The target was the archaeal large ribosomal subunit protein uL13.

Target sequence: MKVALMSEQSITVFDADGMIAGRLAAKMAKAALMGNHVVVVNVEKAIITGDRRTVIDAYKTKREIRNSANPTKGPFHEKRPDRMFRRMVRGMLPWSTPRARAAYKRVRVFIGVPGEFAGNEKTVLEDSRYRSPRRKHVTMGDLSHELGWTGLEVA

Starting nanobody sequence: EVQLVESGGGLVQPGGSLRLSCAASGFIFDWFFMSWVRQAPGKGLEWVATITGGGIYTDYVDSVKGRFTISRDNAKKSLYLQMNSLRAEDTAVYYCARGGSYGDRFDYRGQGTLVTVSS

Here is the predicted structure of the unmutated complex.
């Protein structure tokens, strides 16, 4: 069978509001590996499940773990919610391959909705949605702020 | 300092309607789920409704489904509860609360607004 060339760029914009960050990140990694260009907006409104204090403390503990004999070898922990999410996507790709590295370049992640995507229809992935919004969670924006990110504004 | 200020409570007859408001300040409002909780006289706190940071998803306690609507205006940093078809059992002090978690305490809630449903 002939392989049809190519493909284009099909950009799909996903709304992260109320989405479980890990589930959404897995979907983005899969879509990017299939050749799709994905844009994630409102990433600060995605959530991590669990008790707020417990989740925040776990992330703070990870950031304090360093090898003082080799300080440059420790992971560089992101504070910004867009970069934290994009790093989650990277963690779900088979990074040793060039295909995974190319897929990662197809993933773009934003805080809020950038003007260039304001008019786009935003896809909501129902199977990544946090179905019980009253249950314990922390948003990525709140987590990022607790980790030292100053955010855009406080009003 | 996190501040939440509720308003809109009052006396209303059964079957009536009220709209509660909550003005938020001191935090980035969009980053948080927001909730309404209530406390009837002599009873503990009861969760009423929660809304996601962007407002896409809502959830309600079964006793108010179809009658109450939670909404938010992120530009105005405001949370709302539209209460229709009110019943005597809805009589309570209503509190605006930050987050969807109910832990052992409401770490960030306002002073409340009283809703009395009485004929």
């Amino acid at each position: 069978m002939k392989v049809a060339l190519m493909s284009e760029q099909s950009i799909t914009v996903f709304d992260a509001d109320g989405m479980i960050a890990g589930r959404l990140a897995a979907k983005m990694a899969k879509a990017a590996l299939m050749g799709n260009h994905v844009v994630v907006v409102n990433v600060e409104k995605a959530i991590i499940t669990g008790d707020r204090r417990t989740v925040i403390d776990a992330y703070k503990t990870k950031r304090e773990i360093r090898n003082s004999a080799n300080p440059t070898k420790g992971p560089f922990h992101e504070k910004r919610p867009d970069r934290m999410f994009r790093r989650m996507v990277r963690g779900m790709l088979p990074w040793s391959t060039p295909r995974a590295r190319a897929a990662y370049k197809r993933v773009r992640v934003f805080i809020g909705v950038p003007g260039e995507f304001a008019g786009n229809e935003k896809t909501v992935l129902e199977d990544s949605r946090y179905r019980s919004p009253r249950r314990k969670h922390v948003t990525m924006g709140d987590l990022s702020h607790e980790l030292g990110w100053t955010g855009l504004e406080v009003a | 300092e996190v501040q939440l200020v509720e308003s809109g409570g009052g006396l209303v007859q059964p079957g009536g309607s009220l709209r509660l408001s909550c003005a938020a300040s001191g935090f980035i409002f969009d980053w948080f789920f927001m909730s309404w909780v209530r406390q009837a006289p002599g009873k503990g706190l009861e969760w009423v409704a929660t809304i996601t940071g962007g407002g896409i998803y809502t959830d309600y306690v079964d006793s108010v489904k179809g009658r109450f609507t939670i909404s938010r205006d992120n530009a105005k940093k405001s949370l709302y509860l539209q209460m229709n078809s009110l019943r005597a059992e809805d009589t309570a002090v209503y509190y605006c609360a930050r987050g969807g978690s109910y832990g052992d305490r409401f770490d960030y809630r306002g002073q409340g607004t009283l809703v009395t449903v009485s004929s």

All structures were computed, and every effect on binding was estimated from the modelled interfaces rather than measured.

## Round 1: Y57E

The substitution Y57E, in the nanobody's CDR2 loop, had a negative predicted effect relative to the starting design. The tyrosine had rested against target G18 and R129, whereas the glutamate variant could not be placed on the target with confidence. An acid might seem a natural partner for arginine, but the result suggested that the ring's broad surface mattered more here than an opposite charge.

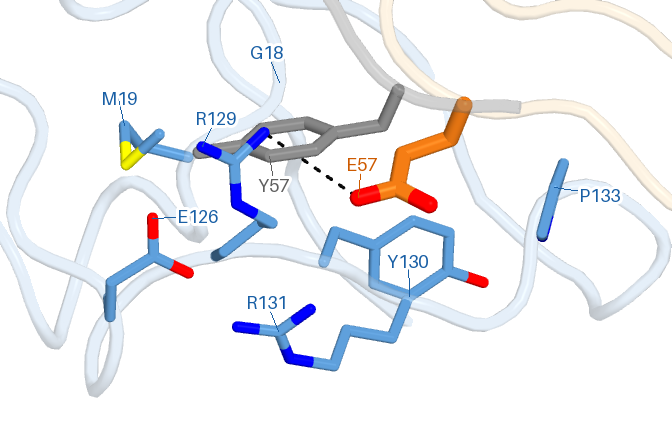
Y57E is shown with the old side chain in gray, the new one in orange, and target residues including G18, M19 and R129 in blue. These views use one predicted model apiece and draw its polar contacts as dashes; the description keeps to bonds found in a majority of the models.

## Round 2: D30W and I56R

Combining D30W in CDR1 with I56R in CDR2 also gave a negative predicted effect. Binder D30 had touched target K45, while binder I56 had lain against target D15 and D17 and hydrogen-bonded to D17 through its backbone. No reliable complex emerged, even with an arginine introduced near those two acids. Either substitution could have been responsible.

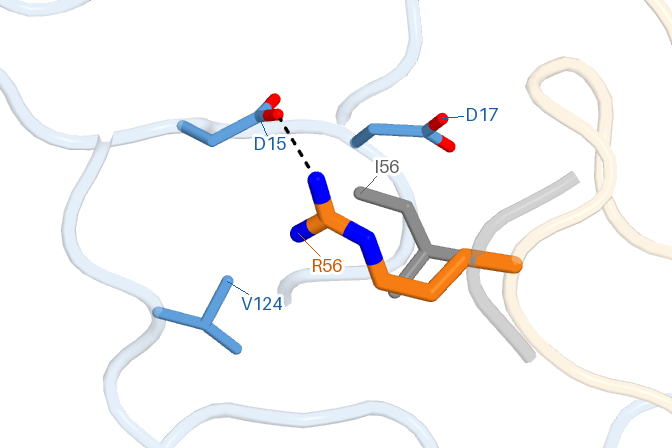
I56R is shown beside target D15, D17 and V124.

## Round 3: F33S and I56Q

For F33S in CDR1 together with I56Q in CDR2, the predicted effect was negative, and the starting design remained the best so far. Binder F33 had been nestled among target I47, P133, H137 and T139. Serine is too small to fill that space, which offered a plausible explanation. However, the variant's placement was uncertain, and losing the hydrophobic isoleucine may also have contributed.

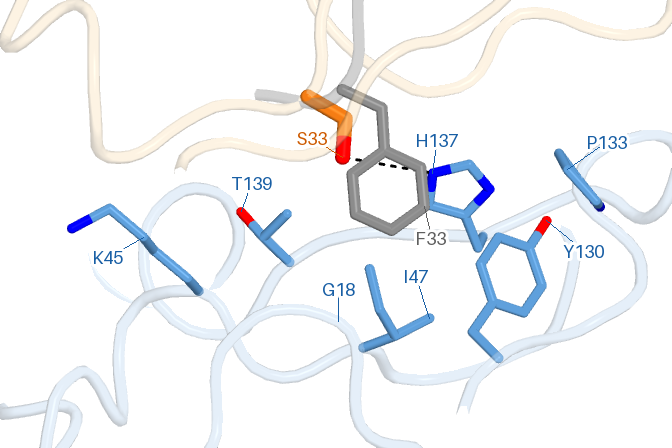
F33S is shown among target residues including I47, P133, H137 and T139.

## Round 4: W31N

W31N, a single substitution in CDR1, had a strongly positive predicted effect and gave the best design so far. The tryptophan had spread across target E44, G141, H145 and W149. Asparagine kept the backbone hydrogen bond to target T139, settled against G141 and D142, and added a hydrogen bond to the backbone of G141.

Elsewhere, binder F27 gained a backbone hydrogen bond with target A155, binder I28 reached target H145, and binder Y57 reached target V124, although binder S101 lost its packing against target K136. The smaller side chain appeared to let the surrounding loop seat better.

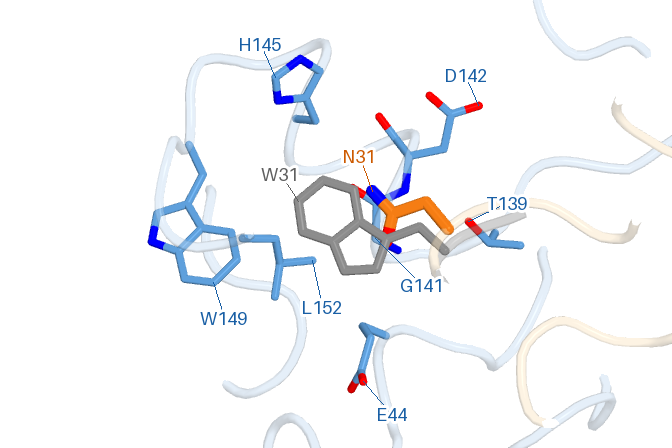
W31N is shown with target residues including T139, G141, D142 and H145.

## Round 5: I28Y

With N31 carried forward, I28Y was made in CDR1, and its predicted effect was negative. Tyrosine touched the same target residues as isoleucine had: H145, L152, E153 and V154. Nearby, however, binder N31 lost its hydrogen bond to the backbone of target G141. The larger ring may have nudged the loop out of position without finding any new partner.

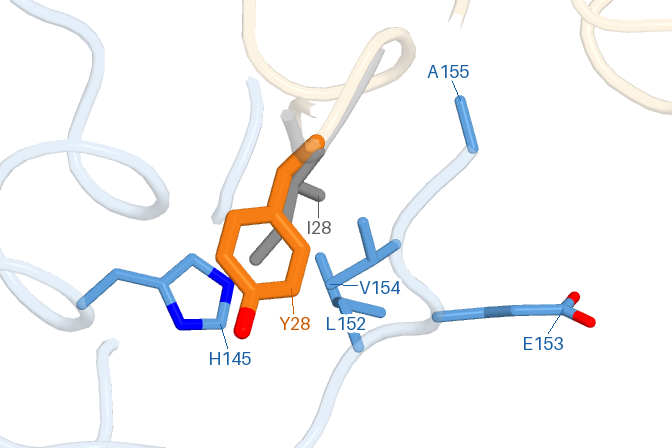
I28Y is shown against target H145, L152, E153, V154 and A155.

## Round 6: G54M and Y57F

Two CDR2 substitutions, G54M and Y57F, together had a strongly negative predicted effect. The backbone of binder G54 had hydrogen-bonded to target D17, and binder Y57 had covered target G18, M19, V124 and R129. The variant had no dependable binding geometry to compare. Methionine was the more suspect change on chemical grounds, because glycine permits tight turns that other residues strain, whereas phenylalanine preserves tyrosine's ring.

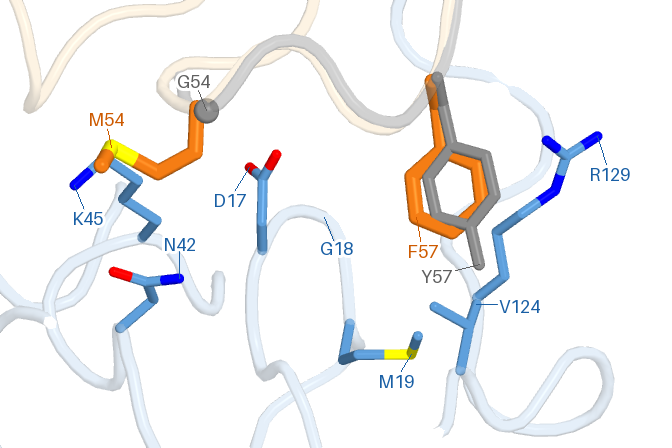
G54M and Y57F are laid onto the earlier design's pose, near target D17, G18, M19, V124 and R129.

## Round 7: G55A and G100L

The predicted effect of G55A in CDR2 with G100L in CDR3 was strongly negative. Binder G55 had made another backbone hydrogen bond to target D17, while binder G100 had only grazed target P133, R134 and H137. Adding side chains could have caused crowding or altered either loop's shape, but without a trustworthy complex the cause stayed unresolved.

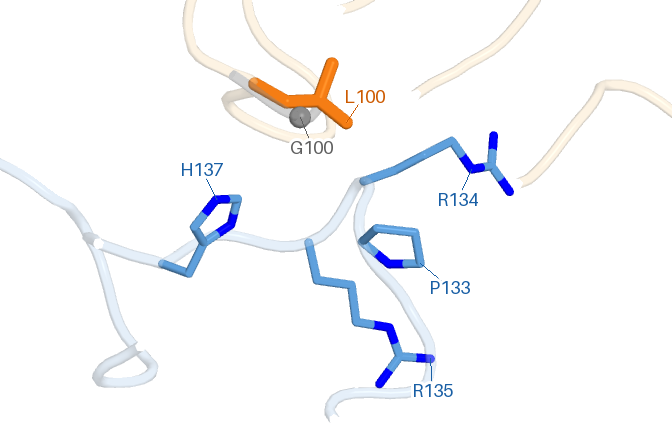
G100L is shown near target P133, R134, R135 and H137.

## Round 8: F27A

F27A shortened a CDR1 side chain, with a strongly negative predicted effect. Binder F27 had met target A155 through a hydrogen bond between their backbones, which alanine could in principle also make. Yet the variant found no convincing position on the target. The contact alone did not explain this; perhaps the ring had supported the fold of CDR1 from within the nanobody.

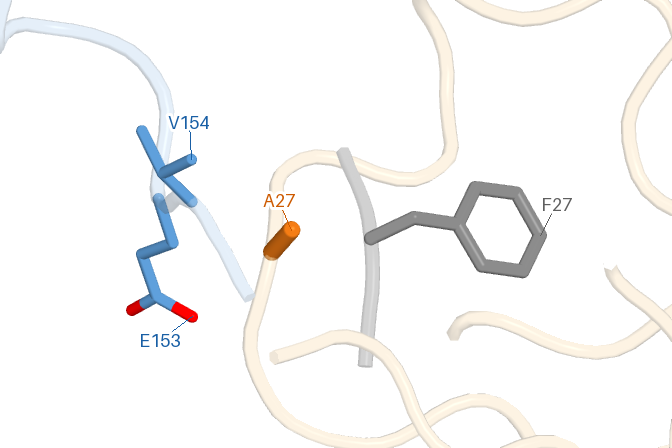
F27A is shown with target E153 and V154.

## Round 9: N31L and G100D

Pairing N31L in CDR1 with G100D in CDR3 had a roughly neutral predicted effect, and neither was kept. Leucine retained the backbone hydrogen bond to target T139 and the contacts with G141 and D142, trading asparagine's hydrogen bond to G141 for packing against target E44 and L152. Binder D100 only brushed target K136. Binder F33 lost contact with target T139, and binder S101 lost its backbone hydrogen bond with target R134. The extra packing may have offset these losses, suggesting that position 31 did not have to be polar.

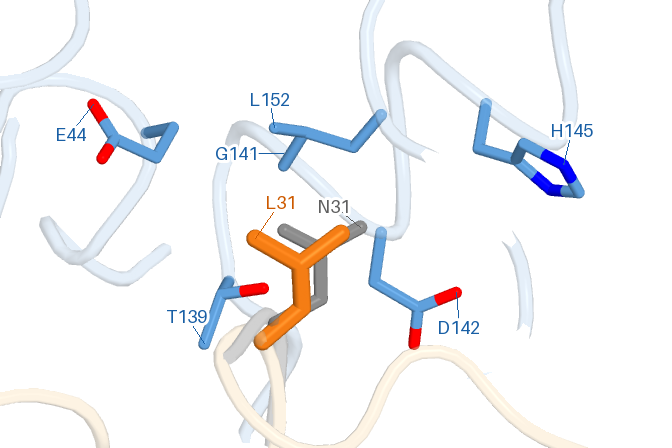
N31L is shown with target residues including E44, G141, D142 and L152.

## Round 10: Y57F and Y102Q

When Y57F in CDR2 was combined with Y102Q in CDR3, the predicted effect was positive, and both joined N31 in the best design so far. Phenylalanine preserved the contacts with target G18, M19, V124 and R129, so that packing did not require the hydroxyl. Binder Y102 had leaned on target K136, whereas glutamine only skimmed R134 and K136.

These contacts did not explain the gain or assign it to either substitution. The tolerance of F57 did, however, strengthen the suspicion against G54M in round 6.

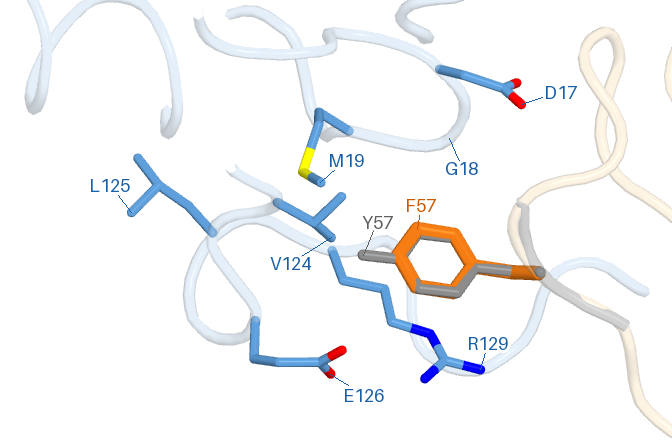
Y57F is shown beside target residues including G18, M19, V124 and R129.

## Round 11: N31W and R105Y

N31W in CDR1 and R105Y in CDR3 produced a negative predicted effect. Tryptophan again reached target E44, H145 and W149, and also G151, but lacked asparagine's hydrogen bond to G141. Binder F27 lost its backbone bond with target A155, and binder I28 lost contact with target H145 and E153. Binder R105 had had no steady partner, and its replacement made only glancing contact with target R134. Since the losses partly reversed round 4, the bulky tryptophan was the likelier cause.

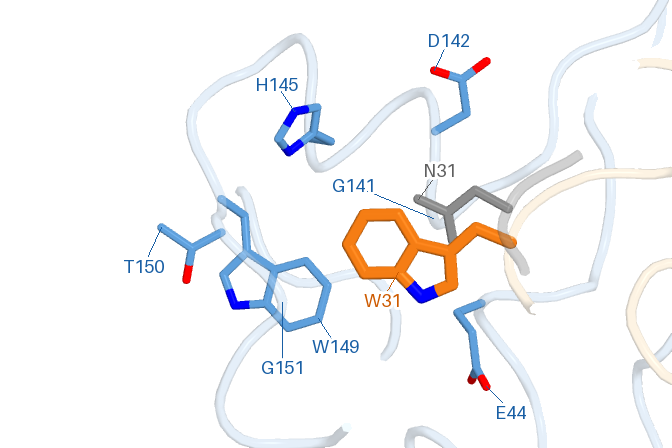
N31W is shown with target residues including E44, G141, H145 and W149.

## Round 12: G55S and T58S

The CDR2 pair G55S and T58S had a positive predicted effect, and both were carried into the best design so far. Binder S55 kept the backbone hydrogen bond to target D17, so glycine was not essential there. Binder T58 had lightly touched target R129, while S58 made no consistent contact. In CDR1, binder F32 gained packing against target R52. A subtle adjustment of the loops may have helped, although the two serines' contributions could not be separated.

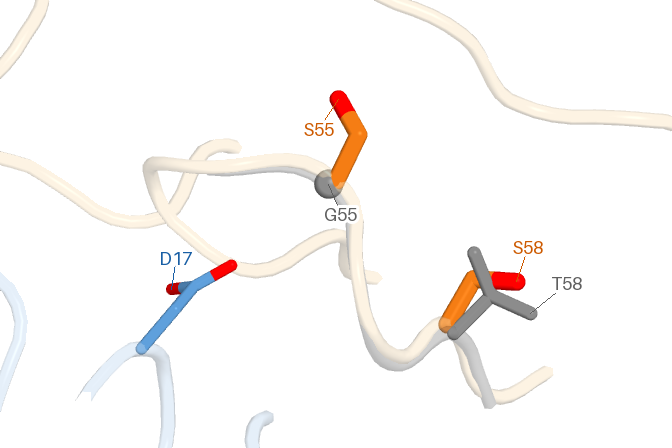
G55S and T58S are shown with target D17.

## Round 13: T52N

On its own, T52N in CDR2 had a strongly negative predicted effect. Threonine had hydrogen-bonded to target D17 and fitted against G18, and the asparagine variant yielded no credible complex. Both side chains are polar, but threonine holds its hydroxyl close to the backbone, while asparagine's amide reaches farther. This site probably depended on the shorter, branched geometry.

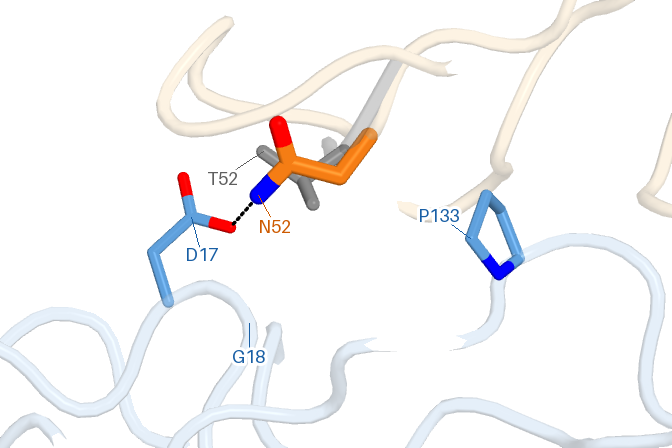
T52N is shown near target D17, G18 and P133.

## Round 14: F33Q and G54M

With F33Q in CDR1 and G54M in CDR2, the predicted effect was strongly negative. Binder F33 had contacted target G18, I47, P133, H137 and T139, and binder G54 had helped hold target D17. The variant's binding arrangement could not be established. Both positions had featured in earlier unfavorable pairs, consistent with a need for the ring and the glycine, though neither was ever changed alone.

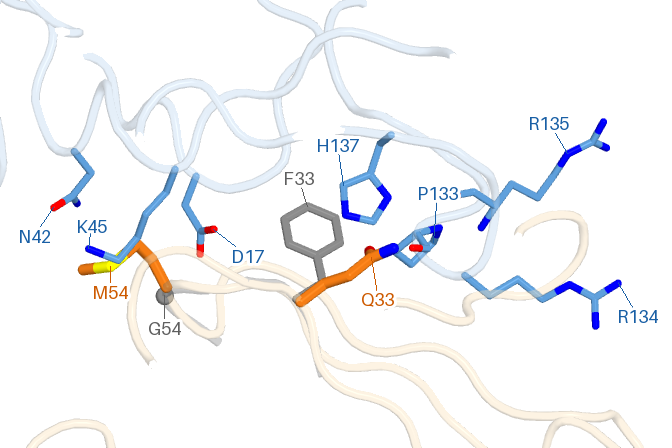
F33Q and G54M are laid onto the earlier design's pose, with target residues including D17, P133 and H137.

## Round 15: S55N and G103Q

S55N in CDR2 was paired with G103Q in CDR3, and the predicted effect was strongly negative. Binder G103 had scarcely reached target D51 and K136, whereas glutamine lay against K136 and hydrogen-bonded to the backbone of target H137. Meanwhile, binder positions 53 and 55 lost their backbone hydrogen bonds to target D17, binder I56 lost target D15, and binder F32 lost target R52. Whichever substitution drove the shift, the new CDR3 contacts apparently could not compensate for the disruption around D17.

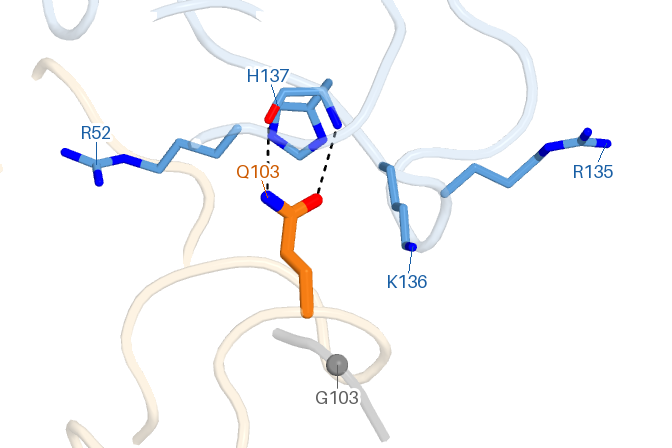
G103Q is shown with the old binder laid onto the new pose, near target R52, R135, K136 and H137.

## The final design and the target's preferences

The best design overall came from round 12. It carried W31N, G55S, Y57F, T58S and Y102Q, with a confidently modelled interface and a strongly positive predicted effect relative to the start.

Final nanobody sequence: EVQLVESGGGLVQPGGSLRLSCAASGFIFDNFFMSWVRQAPGKGLEWVATITGGSIFSDYVDSVKGRFTISRDNAKKSLYLQMNSLRAEDTAVYYCARGGSQGDRFDYRGQGTLVTVSS

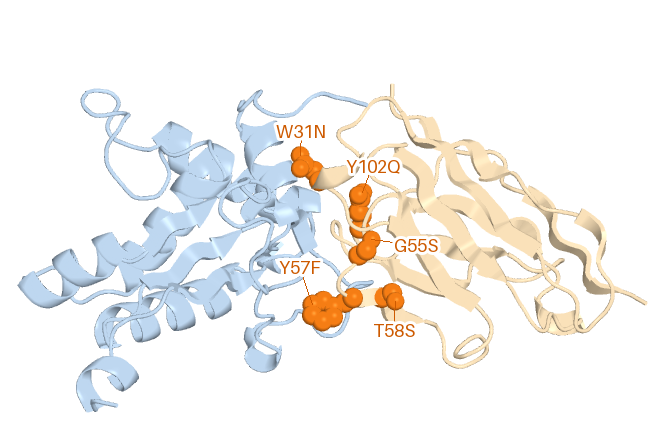
The whole final complex is shown with the target in pale blue, the binder in pale orange, and side chains that differ from the start as orange spheres.

The predictions favored a CDR2 loop wrapped around target D17, with hydrogen bonds from binder T52 and the backbone of positions 53 to 56. They favored threonine at 52, glycine at 54, a small residue such as serine at 55, and isoleucine at 56, followed by an aromatic ring at 57 against target M19, V124 and R129.

In CDR1, they favored phenylalanine at 27, isoleucine at 28 against the target's C-terminal tail, and phenylalanine at 33 among target I47, P133 and H137. Binder position 31 suited a medium-sized side chain, with asparagine able to bond to the backbone of target G141.

The changes to avoid were large rings at binder positions 28 and 31, removal of the rings at 27 and 57, and asparagine at 52. Paired substitutions also argued, less directly, against polar replacements at 33, bulk at 54, and extra CDR3 contacts gained at the expense of the hydrogen bonds to target D17.